User: A tyrosine sits on a strand of the head decoration protein from Hyphomicrobiales, within the site covered by an 82-residue minibinder. How do the two proteins meet?

Target: MPNPVILEGRYPSDWLKAVSHVSGFSYEEVIVASGAGKVQTGTVLGQVTATGKFKPVTVAATDGSQVAKGILLNTVDATGADAPAVIVAREAIVVMQGLLYGADVDTPAERLAVQNALRALNPPILAREGA

Starting binder: SEKEREKRFRKAIRKLLKKVRKKGGLTKKLIKELRELVKEYKKKFSRRMIIEIFIDELIKMELKYFDEIINLVLKYLKEKDD

The two are predicted to dock like this:
């Protein structure tokens, strides 16, 4: 049995302010791809086109994961195996300062571009200044 | 009615989550209770609705076992019905 996450202080409420009033609409079940490592709640994810699997947005990629497609809801460990997970995929309001990014997204301009990609979803995920 | 079934489901989830909080974790008995709860309501609600309701109740309670519980819910939703 995997240990509970020993990391302190990361809960969905740290970043997720609101979702669709339509039950289940904002959430999607996905697979986080093996090799993604431990991915924390609030990490912005892209989708690999060929497999449909998710991993942290990788700006330098050409496999589809360079485009933000959602935000991880439940922390998973995908180091050695694919990990089932839930993402926020659409119609949500999130705290900008609560979002996490993979190492590849490491400048303010890149993080803004990722946030703008979330705003481009239909319906959008809106990143707002914290409250 | 479906509204009453949802209300009963939410109440059952809250009761379970309060036990998890009191015990400071998911004991073997509480894991079994979670499995049975998911199996019972799997017959009454869609997969998506069960996931949504659990997420909502977990977020409201700010329970630090969120990830473990959601991971188990996803697991039990995939189990074959008997």
């Amino acid at each position: 049995m995997p240990n509970p996450v020993i990391l302190e202080g990361r809960y969905p409420s740290d970043w997720l302010k609101a979702v669709s009033h339509v039950s289940g609409f904002s959430y999607e079940e996905v697979i986080v791809a093996s090799g993604a490592g431990k991915v924390q709640t609030g990490t912005v994810l892209g989708q690999v086109t060929a497999t449909g699997k998710f991993k942290p947005v990788t700006v330098a990629a050409t496999d589809g994961s360079q485009v933000a497609k959602g935000i991880l809801l439940n922390t998973v460990d995908a180091t050695g195996a694919d990990a089932p997970a839930v993402i926020v995929a659409r119609e949500a309001i999130v705290v900008m300062q609560g979002l996490l990014y993979g190492a590849d997204v490491d400048t303010p301009a890149e993080r803004l571009a990722v946030q703008n990609a979330l705003r481009a979803l239909n319906p959008p995920i809106l990143a707002r200044e914290g409250a | 009615s479906e509204k009453e079934r949802e209300k009963r489901f939410r109440k059952a989830i809250r009761k379970l989550l309060k036990k998890v909080r009191k015990k400071g974790g998911l004991t073997k008995k509480l894991i079994k209770e979670l499995r049975e709860l998911v199996k019972e309501y799997k017959k009454k609600f869609s997969r998506r609705m069960i996931i949504e309701i659990f997420i909502d109740e977990l977020i409201k309670m700010e329970l630090k076992y969120f990830d473990e519980i959601i991971n188990l819910v996803l697991k039990y939703l995939k189990e074959k019905d008997d």

Model: That tyrosine, target Y27, lies against the binder's third helix, while the fourth helix covers the target's L73 to T75 loop and P84 to V86 strand. All structures and binding effects here are predicted by computation, not measured in a laboratory. Each mutant carries replacements in the binder and is built on, and compared with, the incumbent, the best design so far.

User: What does D67Y do?

Model: Computed binding goes down. In helix 4, D67 touches target N74 and hydrogen-bonds to the T75 backbone. With tyrosine, the binder cannot be placed reliably, perhaps because the ring cannot reproduce that short polar contact.

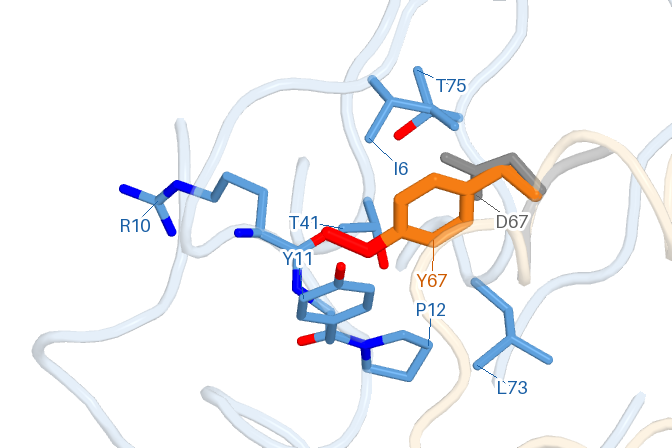
D67Y, with the old side chain gray, the new one orange, and target residues including L73 and T75 blue. Each close-up shows one of several predicted models, with close polar atoms joined by dashes; the text counts only contacts that most of the models share.

User: And E52F + L63E?

Model: The modelled interface improves, making this the incumbent. In helix 3, F52 gives up glutamate's hydrogen bond to the target's G24 backbone but stays against S23, G24 and Y27. Binder loop position 63 only grazes target Y11 either way. Neither replacement can be credited alone.

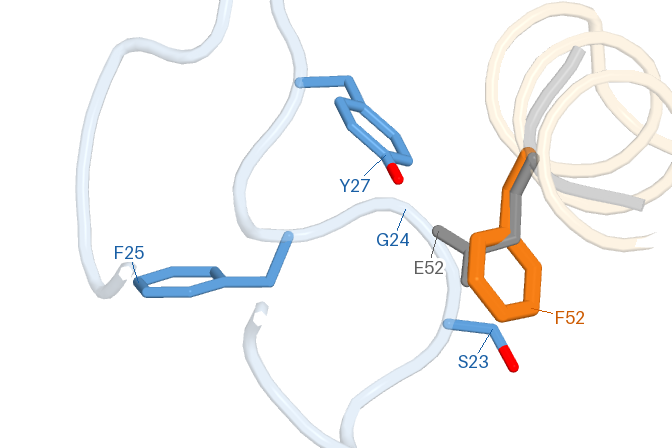
E52F beside target S23, G24 and Y27.

User: What about R48K?

Model: It ranks about the same, so the incumbent stays. In helix 3, R48 hydrogen-bonds to the target backbone at G24 and Y27 and forms a salt bridge with E28, whereas lysine merely brushes G24. Repulsion from nearby target R90 may offset what arginine gains.

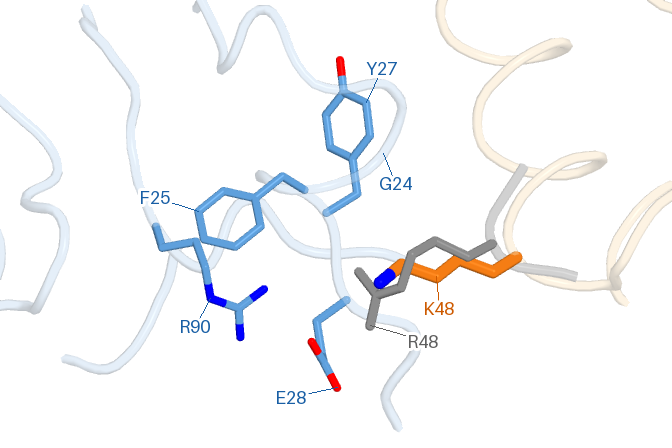
R48K near target G24, Y27, E28 and R90.

User: How does R47Y + R48A fare?

Model: Computed binding goes down sharply. The replacements remove the helix 3 arginines that pair with target E29 and E28, and no dependable binding arrangement emerges. Losing both positive charges opposite this acidic strand may be responsible, as may tyrosine's bulk.

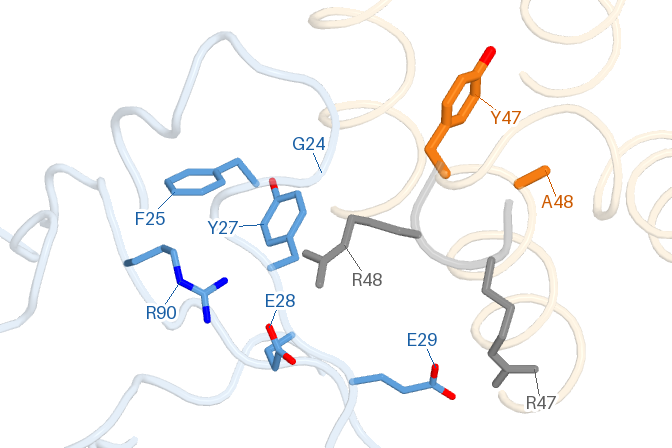
R47Y + R48A laid onto the incumbent's pose, near target E28, E29 and R90.

User: And R47K + F52A?

Model: Computed binding is essentially unchanged, and the incumbent stays. K47 loses the salt bridge to target E29, and A52 reaches only target Y27. The lost contacts seem dispensable, although the replacements could mask each other.

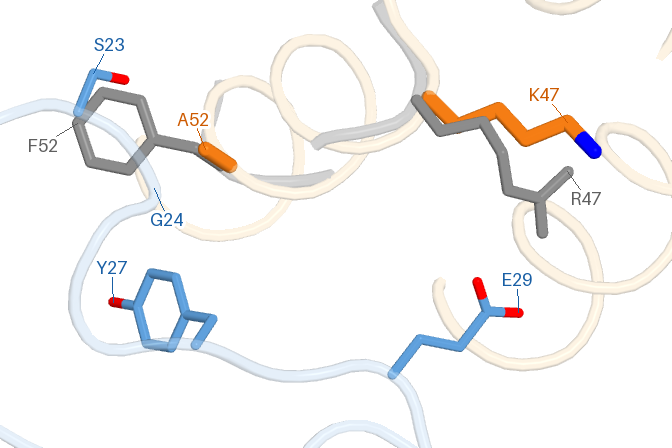
R47K + F52A with target S23, G24, Y27 and E29.

User: What happens with F52Y + I59L?

Model: The modelled interaction gets stronger, and both replacements carry forward. Y52 still meets target S23, G24 and Y27, and L59, in helix 3, still rests on target P12. Binder R48 loses its bonds to target Y27 and E28, so the contacts do not explain the gain.

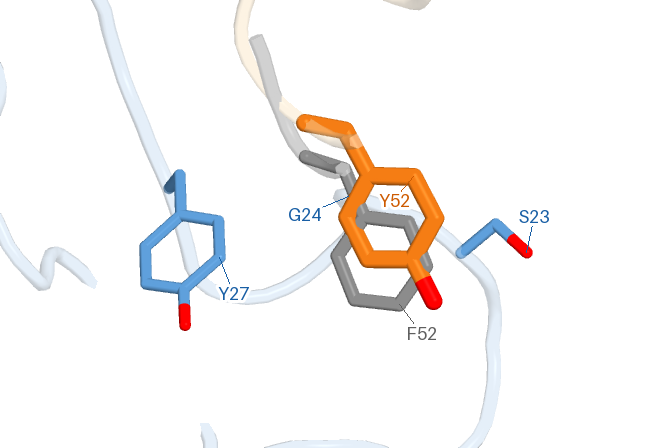
F52Y beside target S23, G24 and Y27.

User: What about I55F + K64F?

Model: This mutant ranks far worse. In helix 3, I55 nestles against a hydrophobic patch formed by target Y27, L73 and V86. Phenylalanine reaches the same residues but may fit them poorly. In the binder's loop, F64 largely loses lysine's contact with target Y11, which could also contribute.

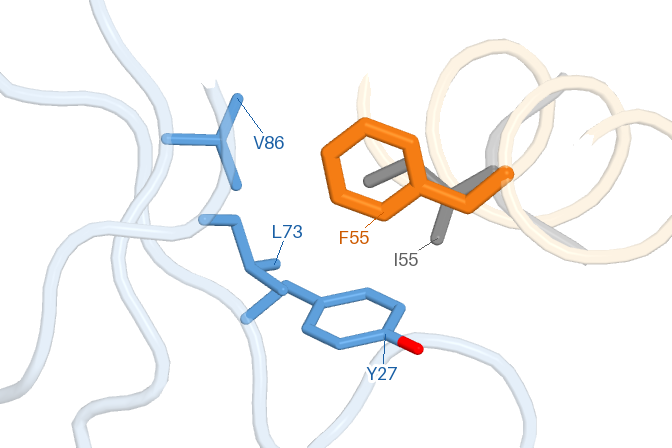
I55F with target Y27, L73 and V86.

User: And I55H + K64R?

Model: The modelled interface deteriorates severely, leaving the binder's placement uncertain. Arginine preserves the charge beside target Y11, so the likelier cause is polar histidine facing the hydrophobic patch, though it is not tested alone.

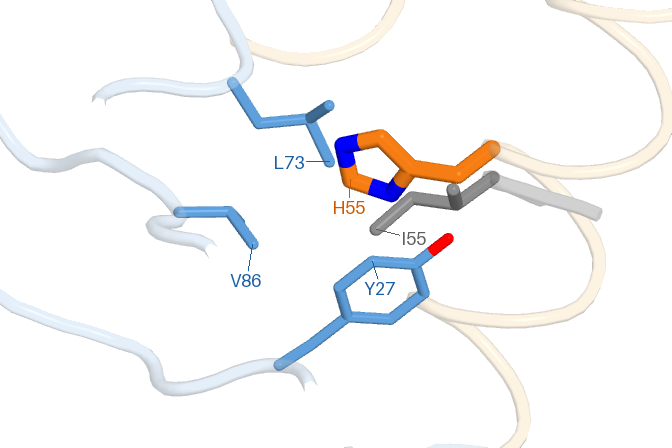
I55H near target Y27, L73 and V86.

User: What does Y52F + I55Q do?

Model: Computed binding goes down steeply. F52 keeps its neighbours, but Q55 retains only target L73, losing Y27 and V86. New contacts from binder E63 to target Y11 and S13 do not compensate. An amide probably suits this greasy patch poorly.

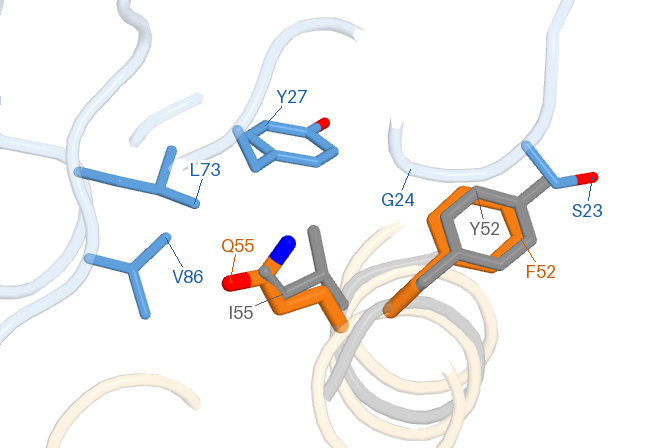
Y52F + I55Q with target G24, Y27, L73 and V86.

User: How about L74F?

Model: It ranks worse. In helix 4, both side chains lie against target E29, P84, A85 and V86. Elsewhere, binder Y52 loses target S23 while binder E63 gains target Y11 and S13, suggesting that the larger ring shifts the binder.

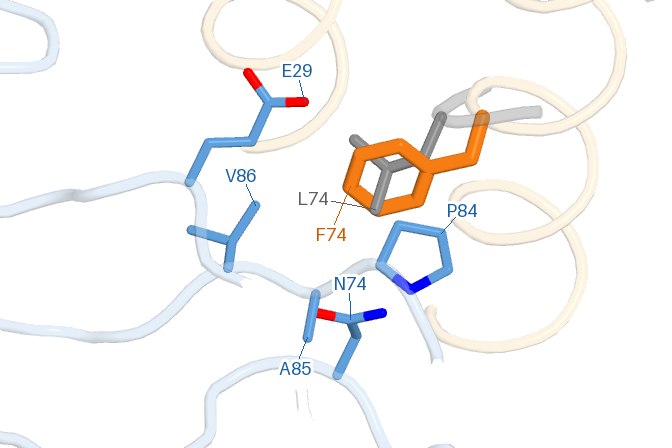
L74F beside target E29, P84, A85 and V86.

User: And Y52M + I55A?

Model: The modelled interaction gets weaker. M52 preserves tyrosine's contacts, but A55 no longer reaches target L73 or V86. That lost packing plausibly outweighs binder R48 regaining its bonds to target Y27 and E28.

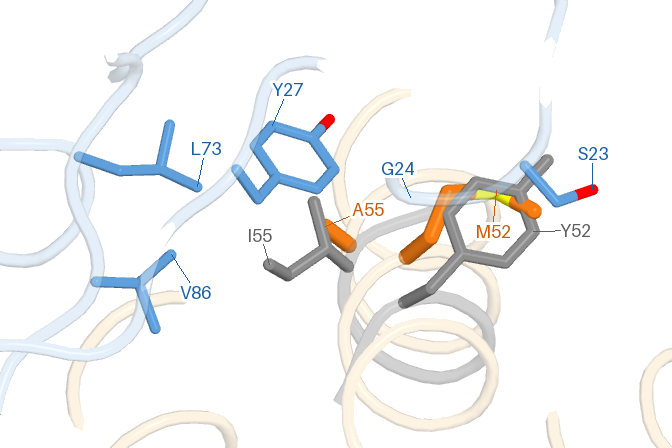
Y52M + I55A with target G24, Y27, L73 and V86.

User: What does Y52T do?

Model: Computed binding goes up, and this becomes the incumbent. Threonine touches only target G24, giving up S23 and Y27. However, binder R48 recovers its bonds to the target's Y27 backbone and E28, and binder E63 settles against target Y11. The smaller side chain may let its surroundings seat better.

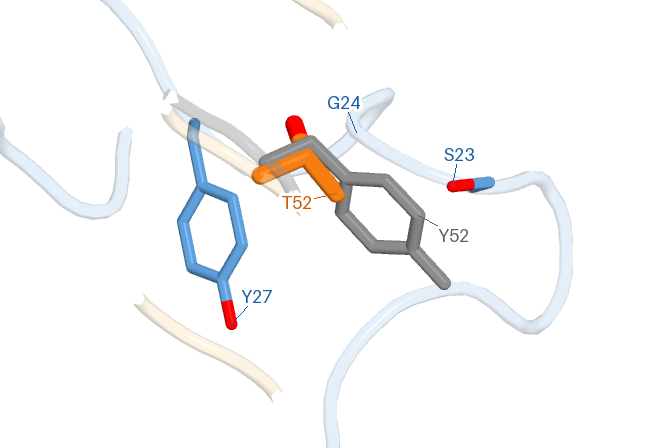
Y52T beside target S23, G24 and Y27.

User: What about R48P?

Model: The modelled interaction holds about level, so the incumbent remains. Proline makes no lasting target contact, losing arginine's backbone hydrogen bonds and salt bridge. As with R48K, those bonds appear to bring little net benefit, so they may not explain the Y52T gain either.

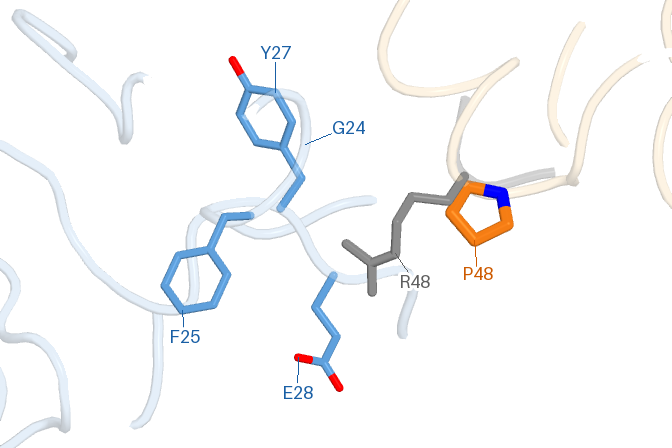
R48P near target G24, Y27 and E28.

User: And I55A + D82N?

Model: The modelled interface deteriorates. Alanine loses target L73 and only skims Y27. Position 82, at the binder's tail, has no stable target contact in either form, so the missing bulk at 55 is the probable cause.

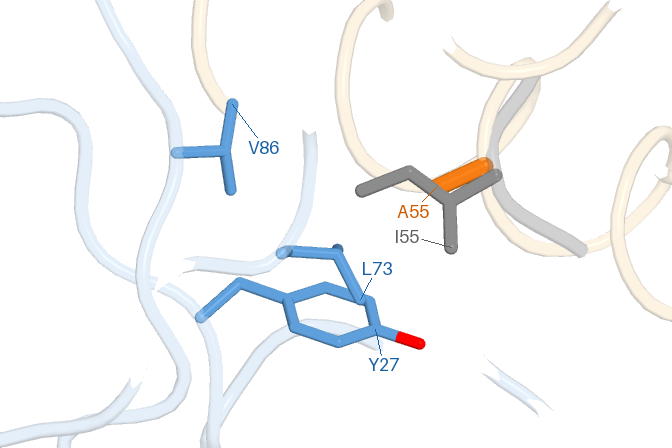
I55A with target Y27, L73 and V86.

User: How does R48Q + I55W fare?

Model: It ranks far worse. Q48 keeps only the hydrogen bond to the target's Y27 backbone, while W55 adds target N74 and V86 to isoleucine's contacts. Since position 48 tolerates lysine and proline, oversized tryptophan is the likelier culprit: touching more residues need not mean fitting better.

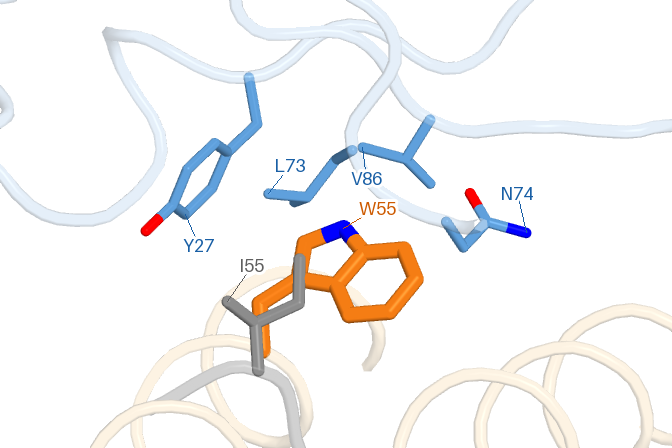
I55W with target Y27, L73, N74 and V86.

User: What about L74Y?

Model: Computed binding goes down. Tyrosine keeps leucine's neighbours and adds hydrogen bonds to target E29 and the A85 backbone, while binder R48 loses its salt bridge to target E28. Together with L74F, this suggests that an aromatic ring is too bulky here.

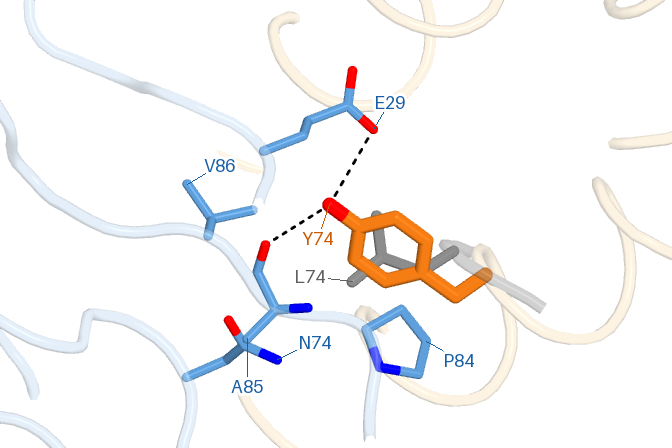
L74Y beside target E29, P84, A85 and V86.

User: And R48N + L59I?

Model: The modelled interaction gets weaker. N48 trades arginine's bonds for glancing contacts, I59 still meets target P12, and binder E63 loses its contact with target Y11 and its hydrogen bonds to S13. Leucine at 59 may position the neighbouring loop better, but its effect is not isolated.

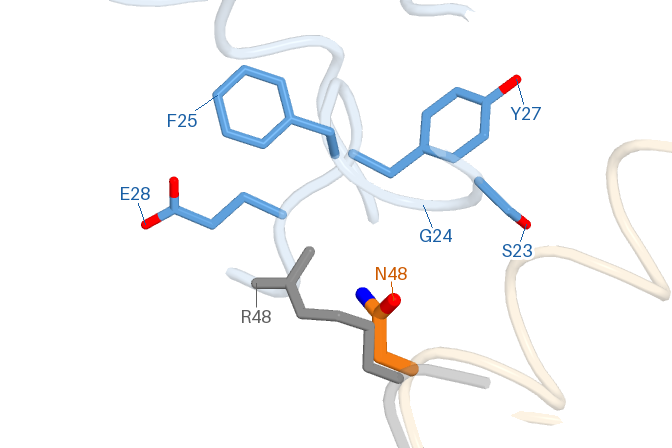
R48N near target S23, G24, Y27 and E28.

User: What happens with R47K + F66Y?

Model: The modelled interface deteriorates greatly. K47 keeps the salt bridge to target E29. In helix 4, F66 lies against target P12, L73 and N74; tyrosine loses L73, gains Y11 and T41, and hydrogen-bonds to the R10 backbone. Binder R48 and E63 also lose contacts. Accommodating the hydroxyl may displace the binder, though K47 could share the blame.

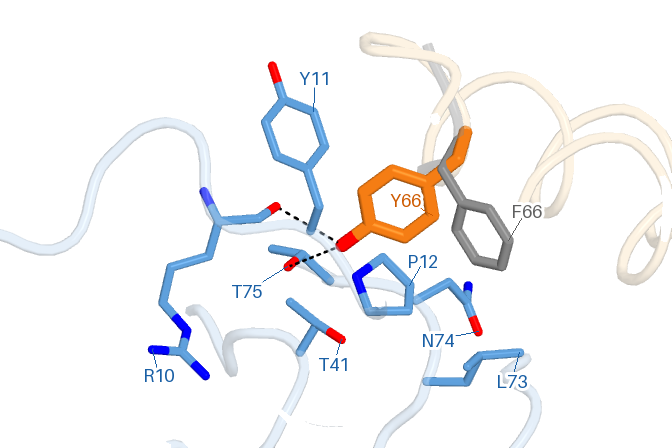
F66Y among target R10, Y11, P12, T41, L73 and N74.

User: Which design ranks best overall?

Model: The incumbent established by Y52T ranks far better than the start and has a confidently predicted interface. Relative to the start, it carries E52T + I59L + L63E.

Its sequence: SEKEREKRFRKAIRKLLKKVRKKGGLTKKLIKELRELVKEYKKKFSRRMIITIFIDELLKMEEKYFDEIINLVLKYLKEKDD

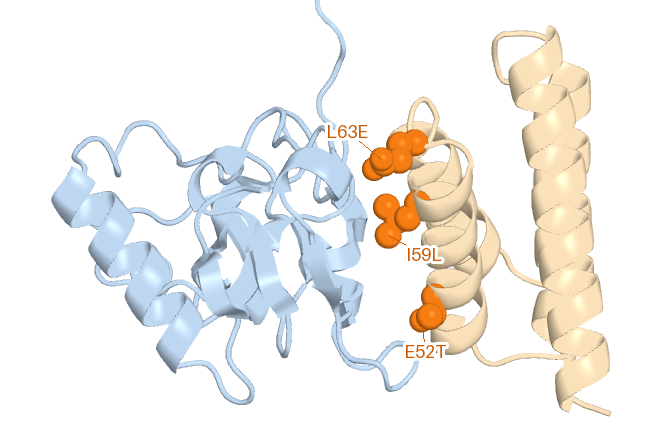
The whole final complex, with the target pale blue, the binder pale orange, and side chains that differ from the start as orange spheres.

User: What does this target want from a binder?

Model: The predictions favor closely sized hydrophobic side chains: binder I55 against target Y27 and L73, binder L74 against the target's P84 to V86 strand, and probably binder F66 and L59 at target P12. Around these, binder D67 and N71 hydrogen-bond to the target's N74 and T75 stretch, binder E63 engages target Y11 and S13, and binder R47 pairs with target E29. Small, polar threonine is favored at binder position 52, while position 48 is fairly tolerant.

They also favor avoiding aromatic rings at binder position 74, tyrosine at 67 and probably 66, and replacing both arginines at 47 and 48 with uncharged residues. Every mutant with a tiny, polar or aromatic residue at 55 ranks worse, although each carries another replacement too. In these models, fit appears to matter more than added contacts.